Client: The target is Veg, a small bacterial protein: MARNALLDIKRSLDGHIGERILLKANGGRRKTVERSGILEETYPSVFVVKLDDDQLFERVSYSYADILTETVELTVCRENEHIRITFVQQ

The starting binder is an antibody Fv: VH: QVQLVQSGGGVVQPGRSLKLSCLASGYTFNYYLMNWVKQRPGRGLEWIGRILFDSGTIHYNQDFKDRFTISRDKSKNTLYLQMNSLRPEDTAVYYCARRRGNRLNDWGQGTLVTVSS VL: DIQMTQSPSTLSASVGDRVTITCKASENIYQNLSWYQQKPGKAPKLLIYGATRLYTGVPSRFSGSGSGTDFTLTISSLQPDDFATYYCGQFVGKQVTFGQGTKVEVK

Co-folded model of the target and the binder:
Amino acid sequence: MARNALLDIKRSLDGHIGERILLKANGGRRKTVERSGILEETYPSVFVVKLDDDQLFERVSYSYADILTETVELTVCRENEHIRITFVQQ
Amino acid sequence: QVQLVQSGGGVVQPGRSLKLSCLASGYTFNYYLMNWVKQRPGRGLEWIGRILFDSGTIHYNQDFKDRFTISRDKSKNTLYLQMNSLRPEDTAVYYCARRRGNRLNDWGQGTLVTVSS
Amino acid sequence: DIQMTQSPSTLSASVGDRVTITCKASENIYQNLSWYQQKPGKAPKLLIYGATRLYTGVPSRFSGSGSGTDFTLTISSLQPDDFATYYCGQFVGKQVTFGQGTKVEVK
């Protein structure tokens, strides 16, 4: 079950390579870190985001487990719509 | 609107090399996924590979990776396909195409390559 | 690798007909499928993306449906400009694969 969920997340992200995304990292205690950029690559265990030019780091990576556990929330930003990537709800 | 203008095709003998060019113009140049697609006469579409224009990261269809090289020049906004050791079955129209998410959104006009004795 | 199978390979139709083309993926591709139209001597043109979303400038007689493994392109009332070859393409994983094409020709 957990392995299938991670594969589902990866394959959902595969269709968004090259698209703009918003990432919210949930640190608990109501602290969130927001990052935005382009979904650059989806490797077997992690995905890589090319961050916007106005940020300190050029690239950041997260595991698909970070999405599964909701440690990181990922939203795909398209014209006039935002699509949150999750395995839990359909 | 993104436009892709291709050049570099022609007739060559087997065993020779060609380098195809695809010049991109339009709105956002520094961050897009570029692809090469092959179409033999009367046949369907075959994906060759893609490159992230910013980082230069490339993924190939395994059938092409030993003889074909994808590259780009960021300063000229140009994508290249280097084709080596050409064979008659490489005779085709070659398209460059820009990917956005789950689509090939913009296509070049195509470049004909003919490999014959 | 994910294989895409289109049917039919060739379809004969008349102006005004409702035309349906199907595309089947060998694995779940969710909605990561697009449809293209190609006329002889011309580059393919995007029609539908994300399985169901109509690309800008494409006539509303074109529609797409499906998710997972089974997808359909429909032309509600075929026009003379619609005689062409149609391809589906998938975008799961590191590869892009296309269906073999469906030629829509004059009956």

Where does it sit?

Consultant: On a target helix bearing Asp8, Arg11, Asp14 and Gly15, the adjoining Ile17, and a strand surface including Ile38, Glu40 and Glu41. Numbering is sequential along each chain, not by an antibody scheme. All structures and binding outcomes here are computed, not measured.

Client: What comes of heavy-chain asparagine 30 to arginine with light-chain arginine 53 to phenylalanine?

Consultant: Predicted affinity is lower. Heavy-chain Asn30 has no lasting contact, while light-chain Arg53 forms a salt bridge with target Glu81, despite target Arg78 nearby. Phenylalanine cannot keep that bridge, but the variant has no reliable placement to confirm the cause.

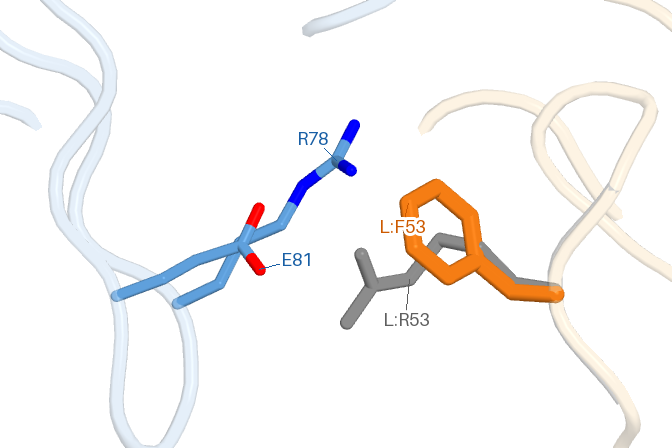
Light-chain arginine 53 to phenylalanine, overlaid on the earlier pose near target Arg78 and Glu81, with the old side chain gray, the new orange and target residues blue. In every panel, a dashed line is a polar contact in that particular model; a bond that most other predictions lack is treated as absent in the text.

Client: And heavy-chain arginine 50 to asparagine with light-chain glycine 93 to serine?

Consultant: This variant is predicted to bind more weakly. Heavy-chain Arg50 pairs with target Glu41, and the light-chain Gly93 backbone hydrogen-bonds to target Asp14. The new arrangement is uncertain; either lost charge or added bulk could be responsible.

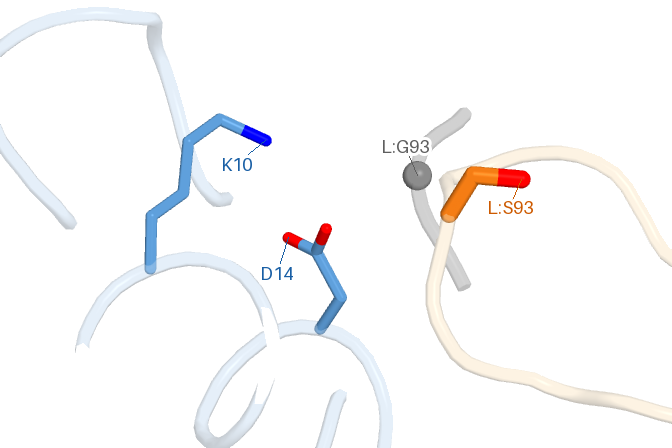
Light-chain glycine 93 to serine, beside target Lys10 and Asp14.

Client: What about heavy-chain serine 55 to aspartate with light-chain valine 92 to isoleucine?

Consultant: They are predicted to destabilize the complex. Heavy-chain Ser55 grazes target Glu40 and Arg59, and light-chain Val92 rests against target Arg11. Another acid near Glu40 might be repelled, though the new contacts are unresolved.

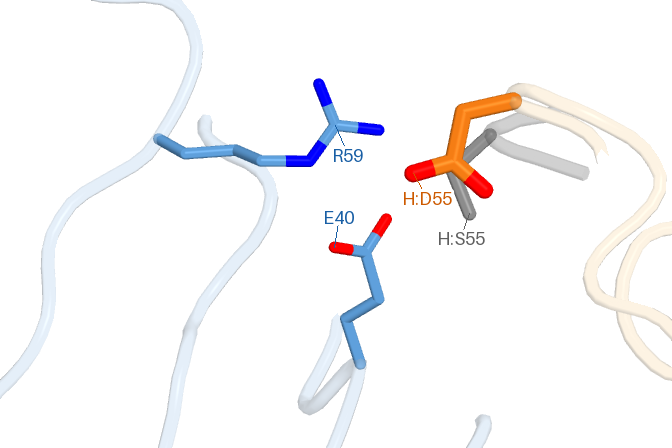
Heavy-chain serine 55 to aspartate, overlaid on the earlier pose near target Glu40 and Arg59.

Client: How does light-chain tyrosine 30 to isoleucine fare?

Consultant: It is predicted to bind more tightly and becomes the working design, the base for further mutations. Tyrosine hydrogen-bonds to target Asp8 and lies against Asp8 and Arg11; isoleucine keeps just the Asp8 packing. A compact, branched side chain apparently suits this helix face enough to outweigh the lost bond.

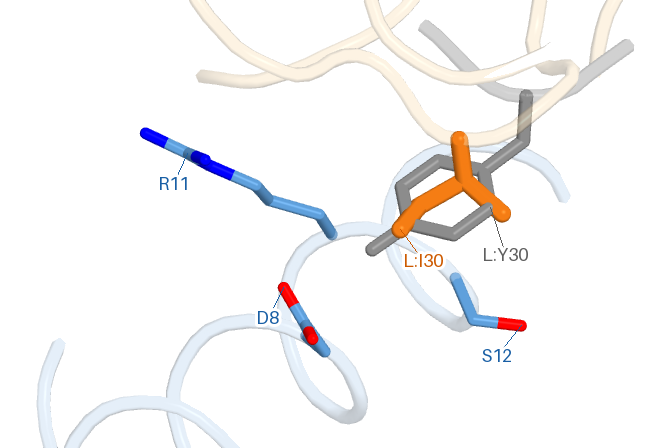
Light-chain tyrosine 30 to isoleucine, with target Asp8, Arg11 and Ser12.

Client: Next, heavy-chain threonine 57 to tyrosine and glycine 101 to leucine?

Consultant: Predicted affinity is far lower. Heavy-chain Thr57 lightly meets target Glu40 and Glu41, while heavy-chain Gly101 skims the target around Gly15 to Ile17. Both replacements are larger, so crowding is plausible, but no dependable structure emerges.

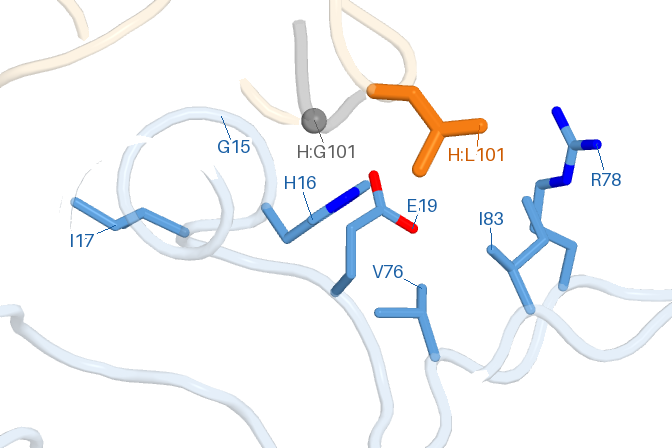
Heavy-chain glycine 101 to leucine, near target Gly15, His16, Ile17 and Glu19.

Client: And heavy-chain arginine 99 to leucine with light-chain asparagine 32 to tyrosine?

Consultant: The pair is predicted to destabilize the complex greatly. Heavy-chain Arg99 and light-chain Asn32 hydrogen-bond to the target backbone at Asp14 and Arg11, respectively. Leucine's side chain cannot do that and tyrosine may not fit, though the variant's position is unclear.

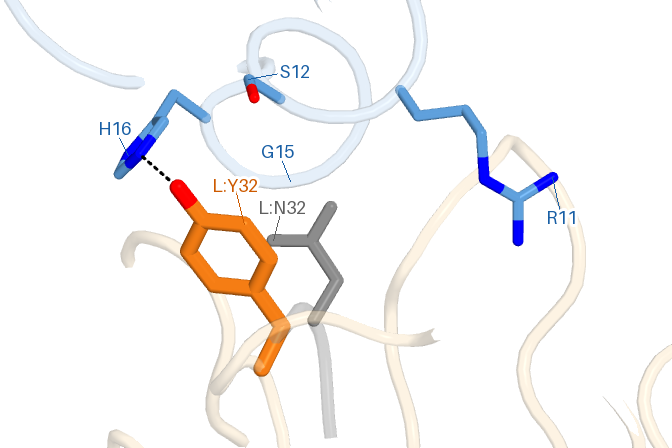
Light-chain asparagine 32 to tyrosine, with target Arg11, Ser12, Gly15 and His16.

Client: What of light-chain glutamine 31 to aspartate and lysine 94 to asparagine?

Consultant: Predicted affinity is higher, and both join the working design. Light-chain residue 31 makes no persistent contact either way. Nor does light-chain Lys94, but its replacement hydrogen-bonds to the side chain and backbone of target Thr42. The short amide is the likelier contributor, although this round does not isolate it.

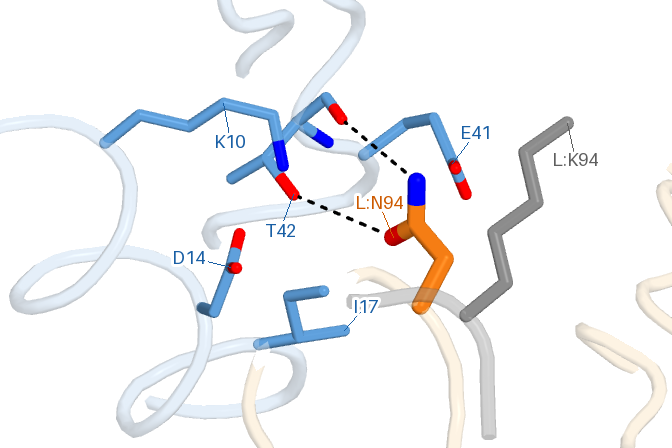
Light-chain lysine 94 to asparagine, near target Lys10, Glu41 and Thr42.

Client: Then heavy-chain tyrosine 31 to valine with light-chain asparagine 32 to leucine?

Consultant: That design is predicted to bind much more weakly. Heavy-chain Val31 loses tyrosine's contact with target Ile38. Light-chain Leu32 lies against target Asp14 and Gly15 but gives up the bond to the Arg11 backbone, and the salt bridge to target Glu81 also disappears. The new nonpolar contact seems a poor exchange.

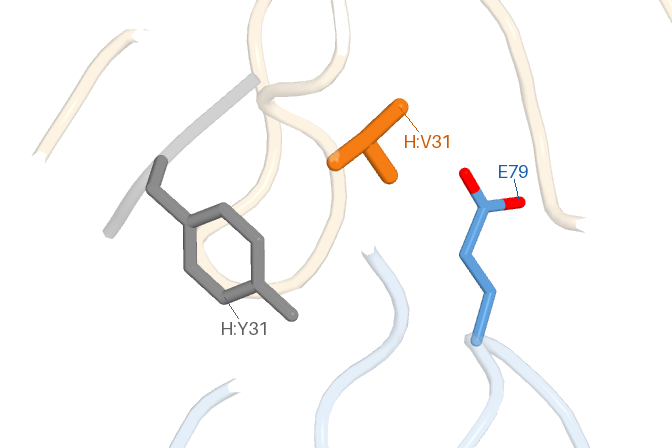
Heavy-chain tyrosine 31 to valine near target Glu79, with the old binder overlaid on the new pose.

Client: How about heavy-chain leucine 33 to phenylalanine and asparagine 102 to tyrosine?

Consultant: Predicted affinity is much lower. Heavy-chain Leu33 sits against target Ile17, and heavy-chain Asn102 nestles on target Gly15 with a hydrogen bond between their backbones. Aromatic rings may disrupt this close fit, but the variant cannot be placed reliably.

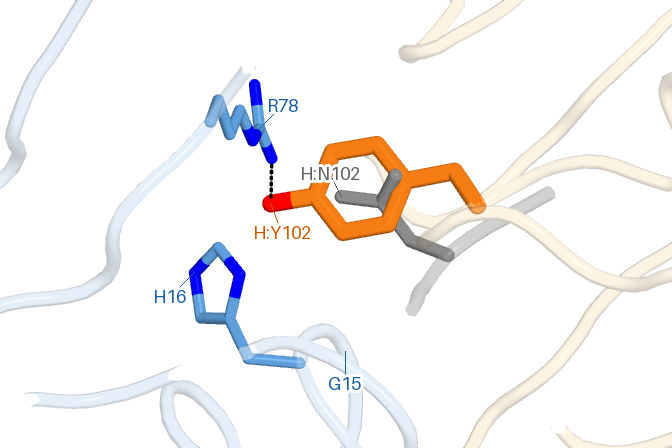
Heavy-chain asparagine 102 to tyrosine, with target Gly15, His16 and Arg78.

Client: And heavy-chain serine 55 to glycine with light-chain asparagine 32 to glycine?

Consultant: These are predicted to destabilize the complex severely. Glycines remove the side chains that brush target Glu40 and Arg59 and bond to the target's Arg11 backbone; the resulting geometry is uncertain. Tyrosine, leucine and glycine at light-chain 32 all accompany large losses, suggesting the amide matters, though it never changes alone.

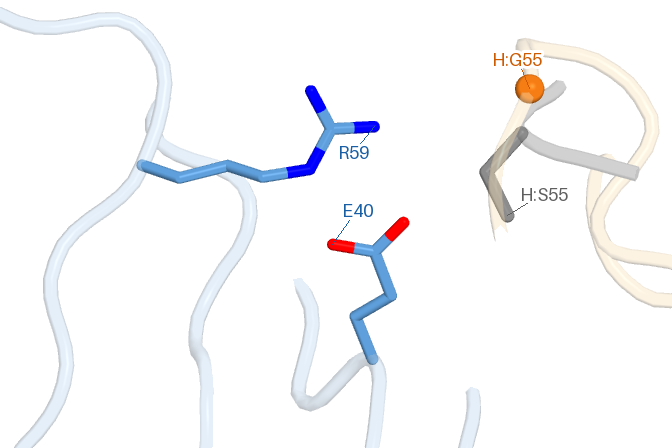
Heavy-chain serine 55 to glycine, beside target Glu40 and Arg59.

Client: What follows from heavy-chain phenylalanine 29 to aspartate and threonine 57 to lysine?

Consultant: The variant is predicted to bind more tightly, so both are kept. Heavy-chain residue 29 has no consistent contact before or after. Heavy-chain Lys57 settles against target Glu41, which threonine only grazes, and light-chain Asn28 gains contact with target Arg11. A long, positive side chain may suit this acidic strand, but either mutation could contribute.

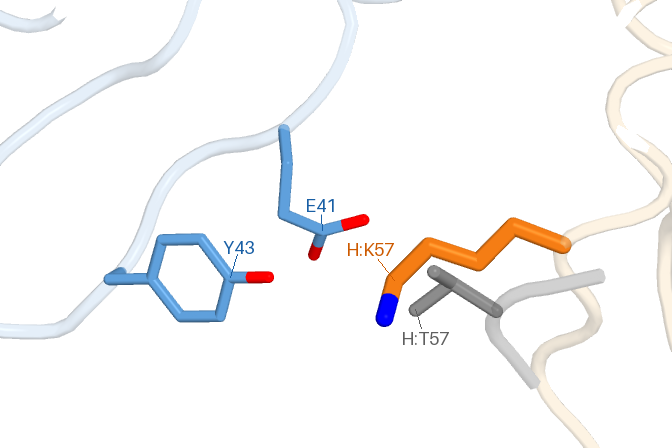
Heavy-chain threonine 57 to lysine, with target Glu41 and Tyr43.

Client: Now heavy-chain leucine 52 to isoleucine with light-chain valine 92 to isoleucine?

Consultant: Predicted affinity is lower. Light-chain residue 92 meets target Arg11 either way, but heavy-chain Ile52 loosens leucine's packing against target Glu40, perhaps because it branches differently. Light-chain Asn28 also loses target Asp8 and Arg11. New heavy-chain bonds to target Ile17, Glu19 and Tyr43 apparently do not compensate.

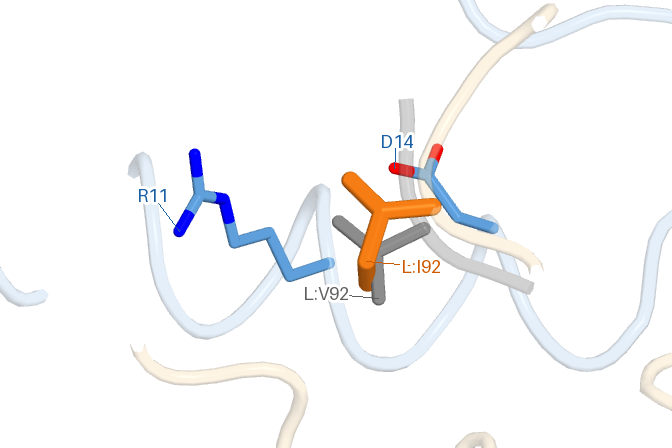
Light-chain valine 92 to isoleucine, beside target Arg11 and Asp14.

Client: And heavy-chain arginine 99 to tyrosine with light-chain glycine 93 to aspartate?

Consultant: Predicted affinity is about the same, and the working design stands. Heavy-chain residue 99 shifts its hydrogen bond along the target backbone from Asp14 to Gly15. Light-chain Asp93 keeps glycine's backbone bond and gains a salt bridge to target Arg11, but brings negative charge near target Asp14. These effects, with gains and losses elsewhere, may cancel.

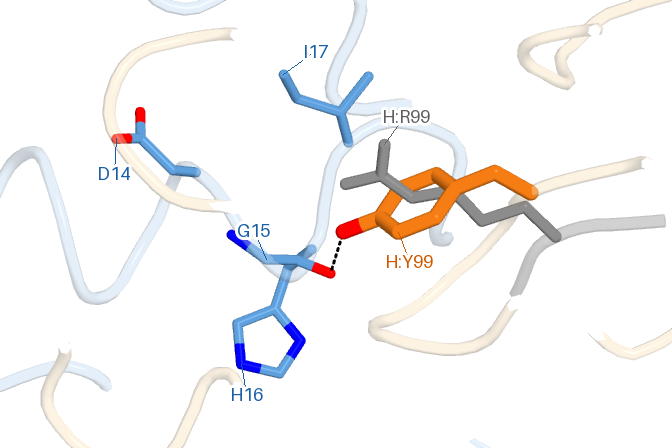
Heavy-chain arginine 99 to tyrosine, with target Asp14 through Ile17.

Client: What about heavy-chain glycine 101 to tyrosine with light-chain phenylalanine 91 to histidine?

Consultant: This one is predicted to bind far more weakly. Heavy-chain Tyr101 replaces glancing contacts with packing against target Glu19 and Arg78 and a bond to Glu19, while light-chain residue 91 stays marginal. Light-chain Asn28 and Asn32 lose packing along the target helix. As with leucine, bulk at heavy-chain 101 may disturb the wider fit.

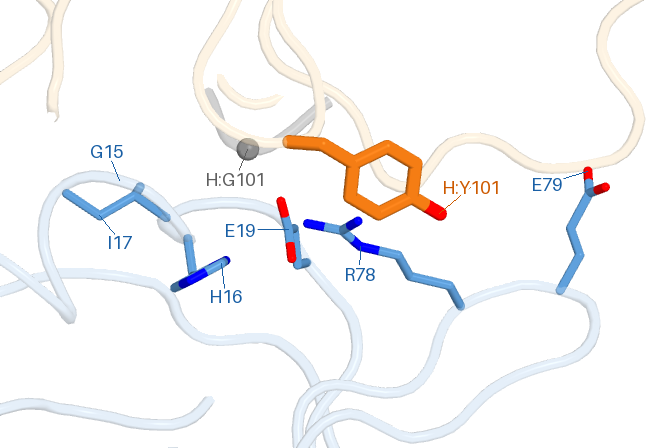
Heavy-chain glycine 101 to tyrosine, near target Ile17, Glu19 and Arg78.

Client: Then heavy-chain arginine 99 to glutamine and arginine 103 to lysine?

Consultant: Together they are predicted to stabilize the complex, and both are carried forward. Heavy-chain Gln99 gives up the bond to the target's Asp14 backbone, and neither residue at heavy-chain 103 holds a contact. The benefit looks indirect: heavy-chain Arg100 and Gly101 gain hydrogen bonds to the target backbone at Gly18 and Ile17, perhaps as the loop resettles.

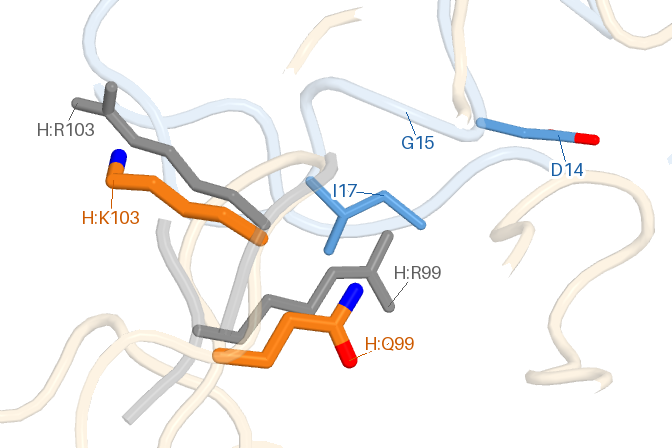
Heavy-chain arginine 99 to glutamine and arginine 103 to lysine, with target Asp14, Gly15 and Ile17.

Client: How about heavy-chain tyrosine 31 to asparagine with light-chain asparagine 94 to lysine?

Consultant: Predicted affinity is lower. Heavy-chain Asn31 still meets target Ile38, and light-chain Lys94 trades the bond to target Thr42's side chain for one to its backbone, plus a salt bridge with target Glu41. Those contacts don't explain the decline. Elsewhere, the bond to target Gly18 goes and heavy-chain Lys103 approaches the like-charged target Arg78, which might.

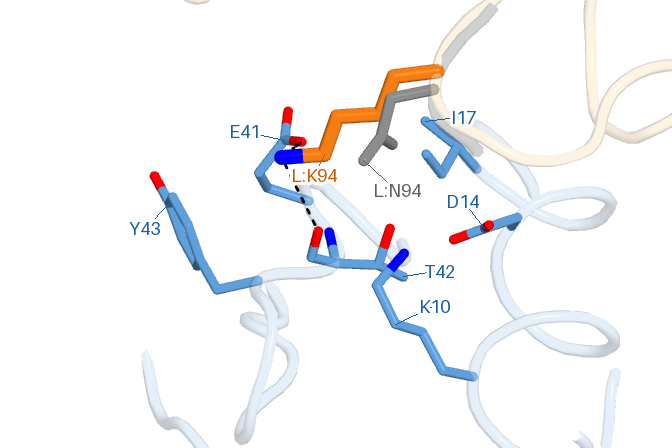
Light-chain asparagine 94 to lysine, near target Glu41, Thr42 and Tyr43.

Client: And heavy-chain tyrosine 31 to glycine?

Consultant: It is predicted to bind more weakly. Tyrosine leans on target Ile38, whereas glycine scarcely reaches it or target Gly18. With nothing else mutated, this suggests that covering that hydrophobic residue is worthwhile.

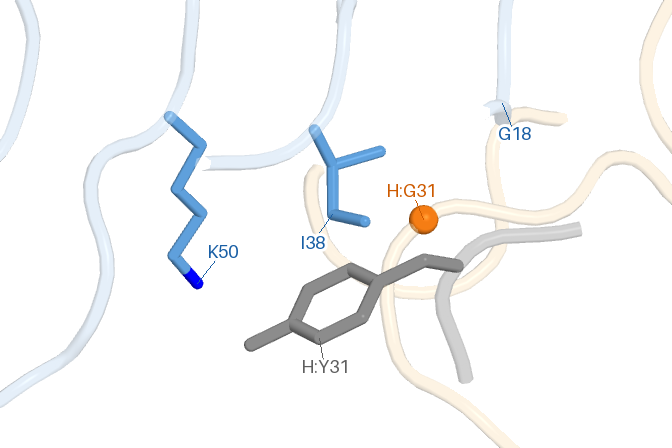
Heavy-chain tyrosine 31 to glycine, with target Gly18, Ile38 and Lys50.

Client: Which design is best overall?

Consultant: The working design carrying heavy-chain Asp29, Lys57, Gln99 and Lys103 with light-chain Ile30, Asp31 and Asn94. Its predicted affinity is far higher than the starting binder's, and its interface is modelled with confidence: VH: QVQLVQSGGGVVQPGRSLKLSCLASGYTDNYYLMNWVKQRPGRGLEWIGRILFDSGKIHYNQDFKDRFTISRDKSKNTLYLQMNSLRPEDTAVYYCARQRGNKLNDWGQGTLVTVSS VL: DIQMTQSPSTLSASVGDRVTITCKASENIIDNLSWYQQKPGKAPKLLIYGATRLYTGVPSRFSGSGSGTDFTLTISSLQPDDFATYYCGQFVGNQVTFGQGTKVEVK

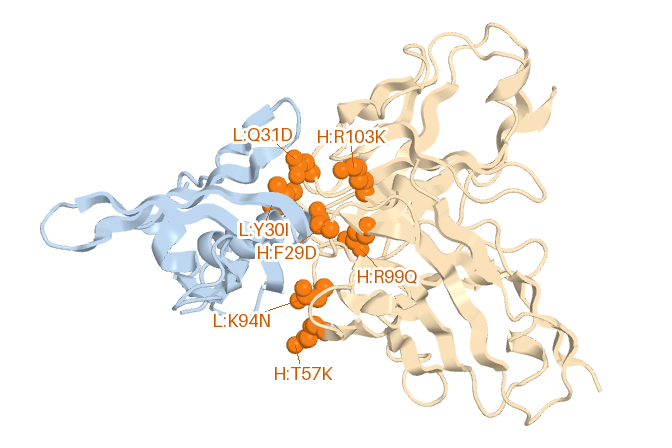
The whole final complex, with Veg pale blue, the binder pale orange and side chains that differ from the start as orange spheres.

Client: So what does Veg want from a binder?

Consultant: Along the target helix, the predictions favor light-chain Glu27 pairing with target Arg11, compact hydrophobic residues at light-chain 30 and 92, and hydrogen-bonding amides at light-chain 28 and 32. Light-chain Gly93 and Asn94 add bonds to target Asp14 and Thr42.

In the heavy chain, they favor Arg100, Gly101 and Asn102 bonding to the target backbone between Gly15 and Gly18. Heavy-chain Tyr31, Leu33 and Leu52 supply packing against target Ile38, Ile17 and Glu40, while heavy-chain Asp54 and His59 give polar partners to target Lys50 and Glu41.

They disfavor stripping the side chain from heavy-chain 31 and, on evidence from paired mutations only, replacing light-chain Asn32 or adding bulk at heavy-chain 33, 101 or 102. Preserving the close fit to the target backbone appears to matter more than adding salt bridges.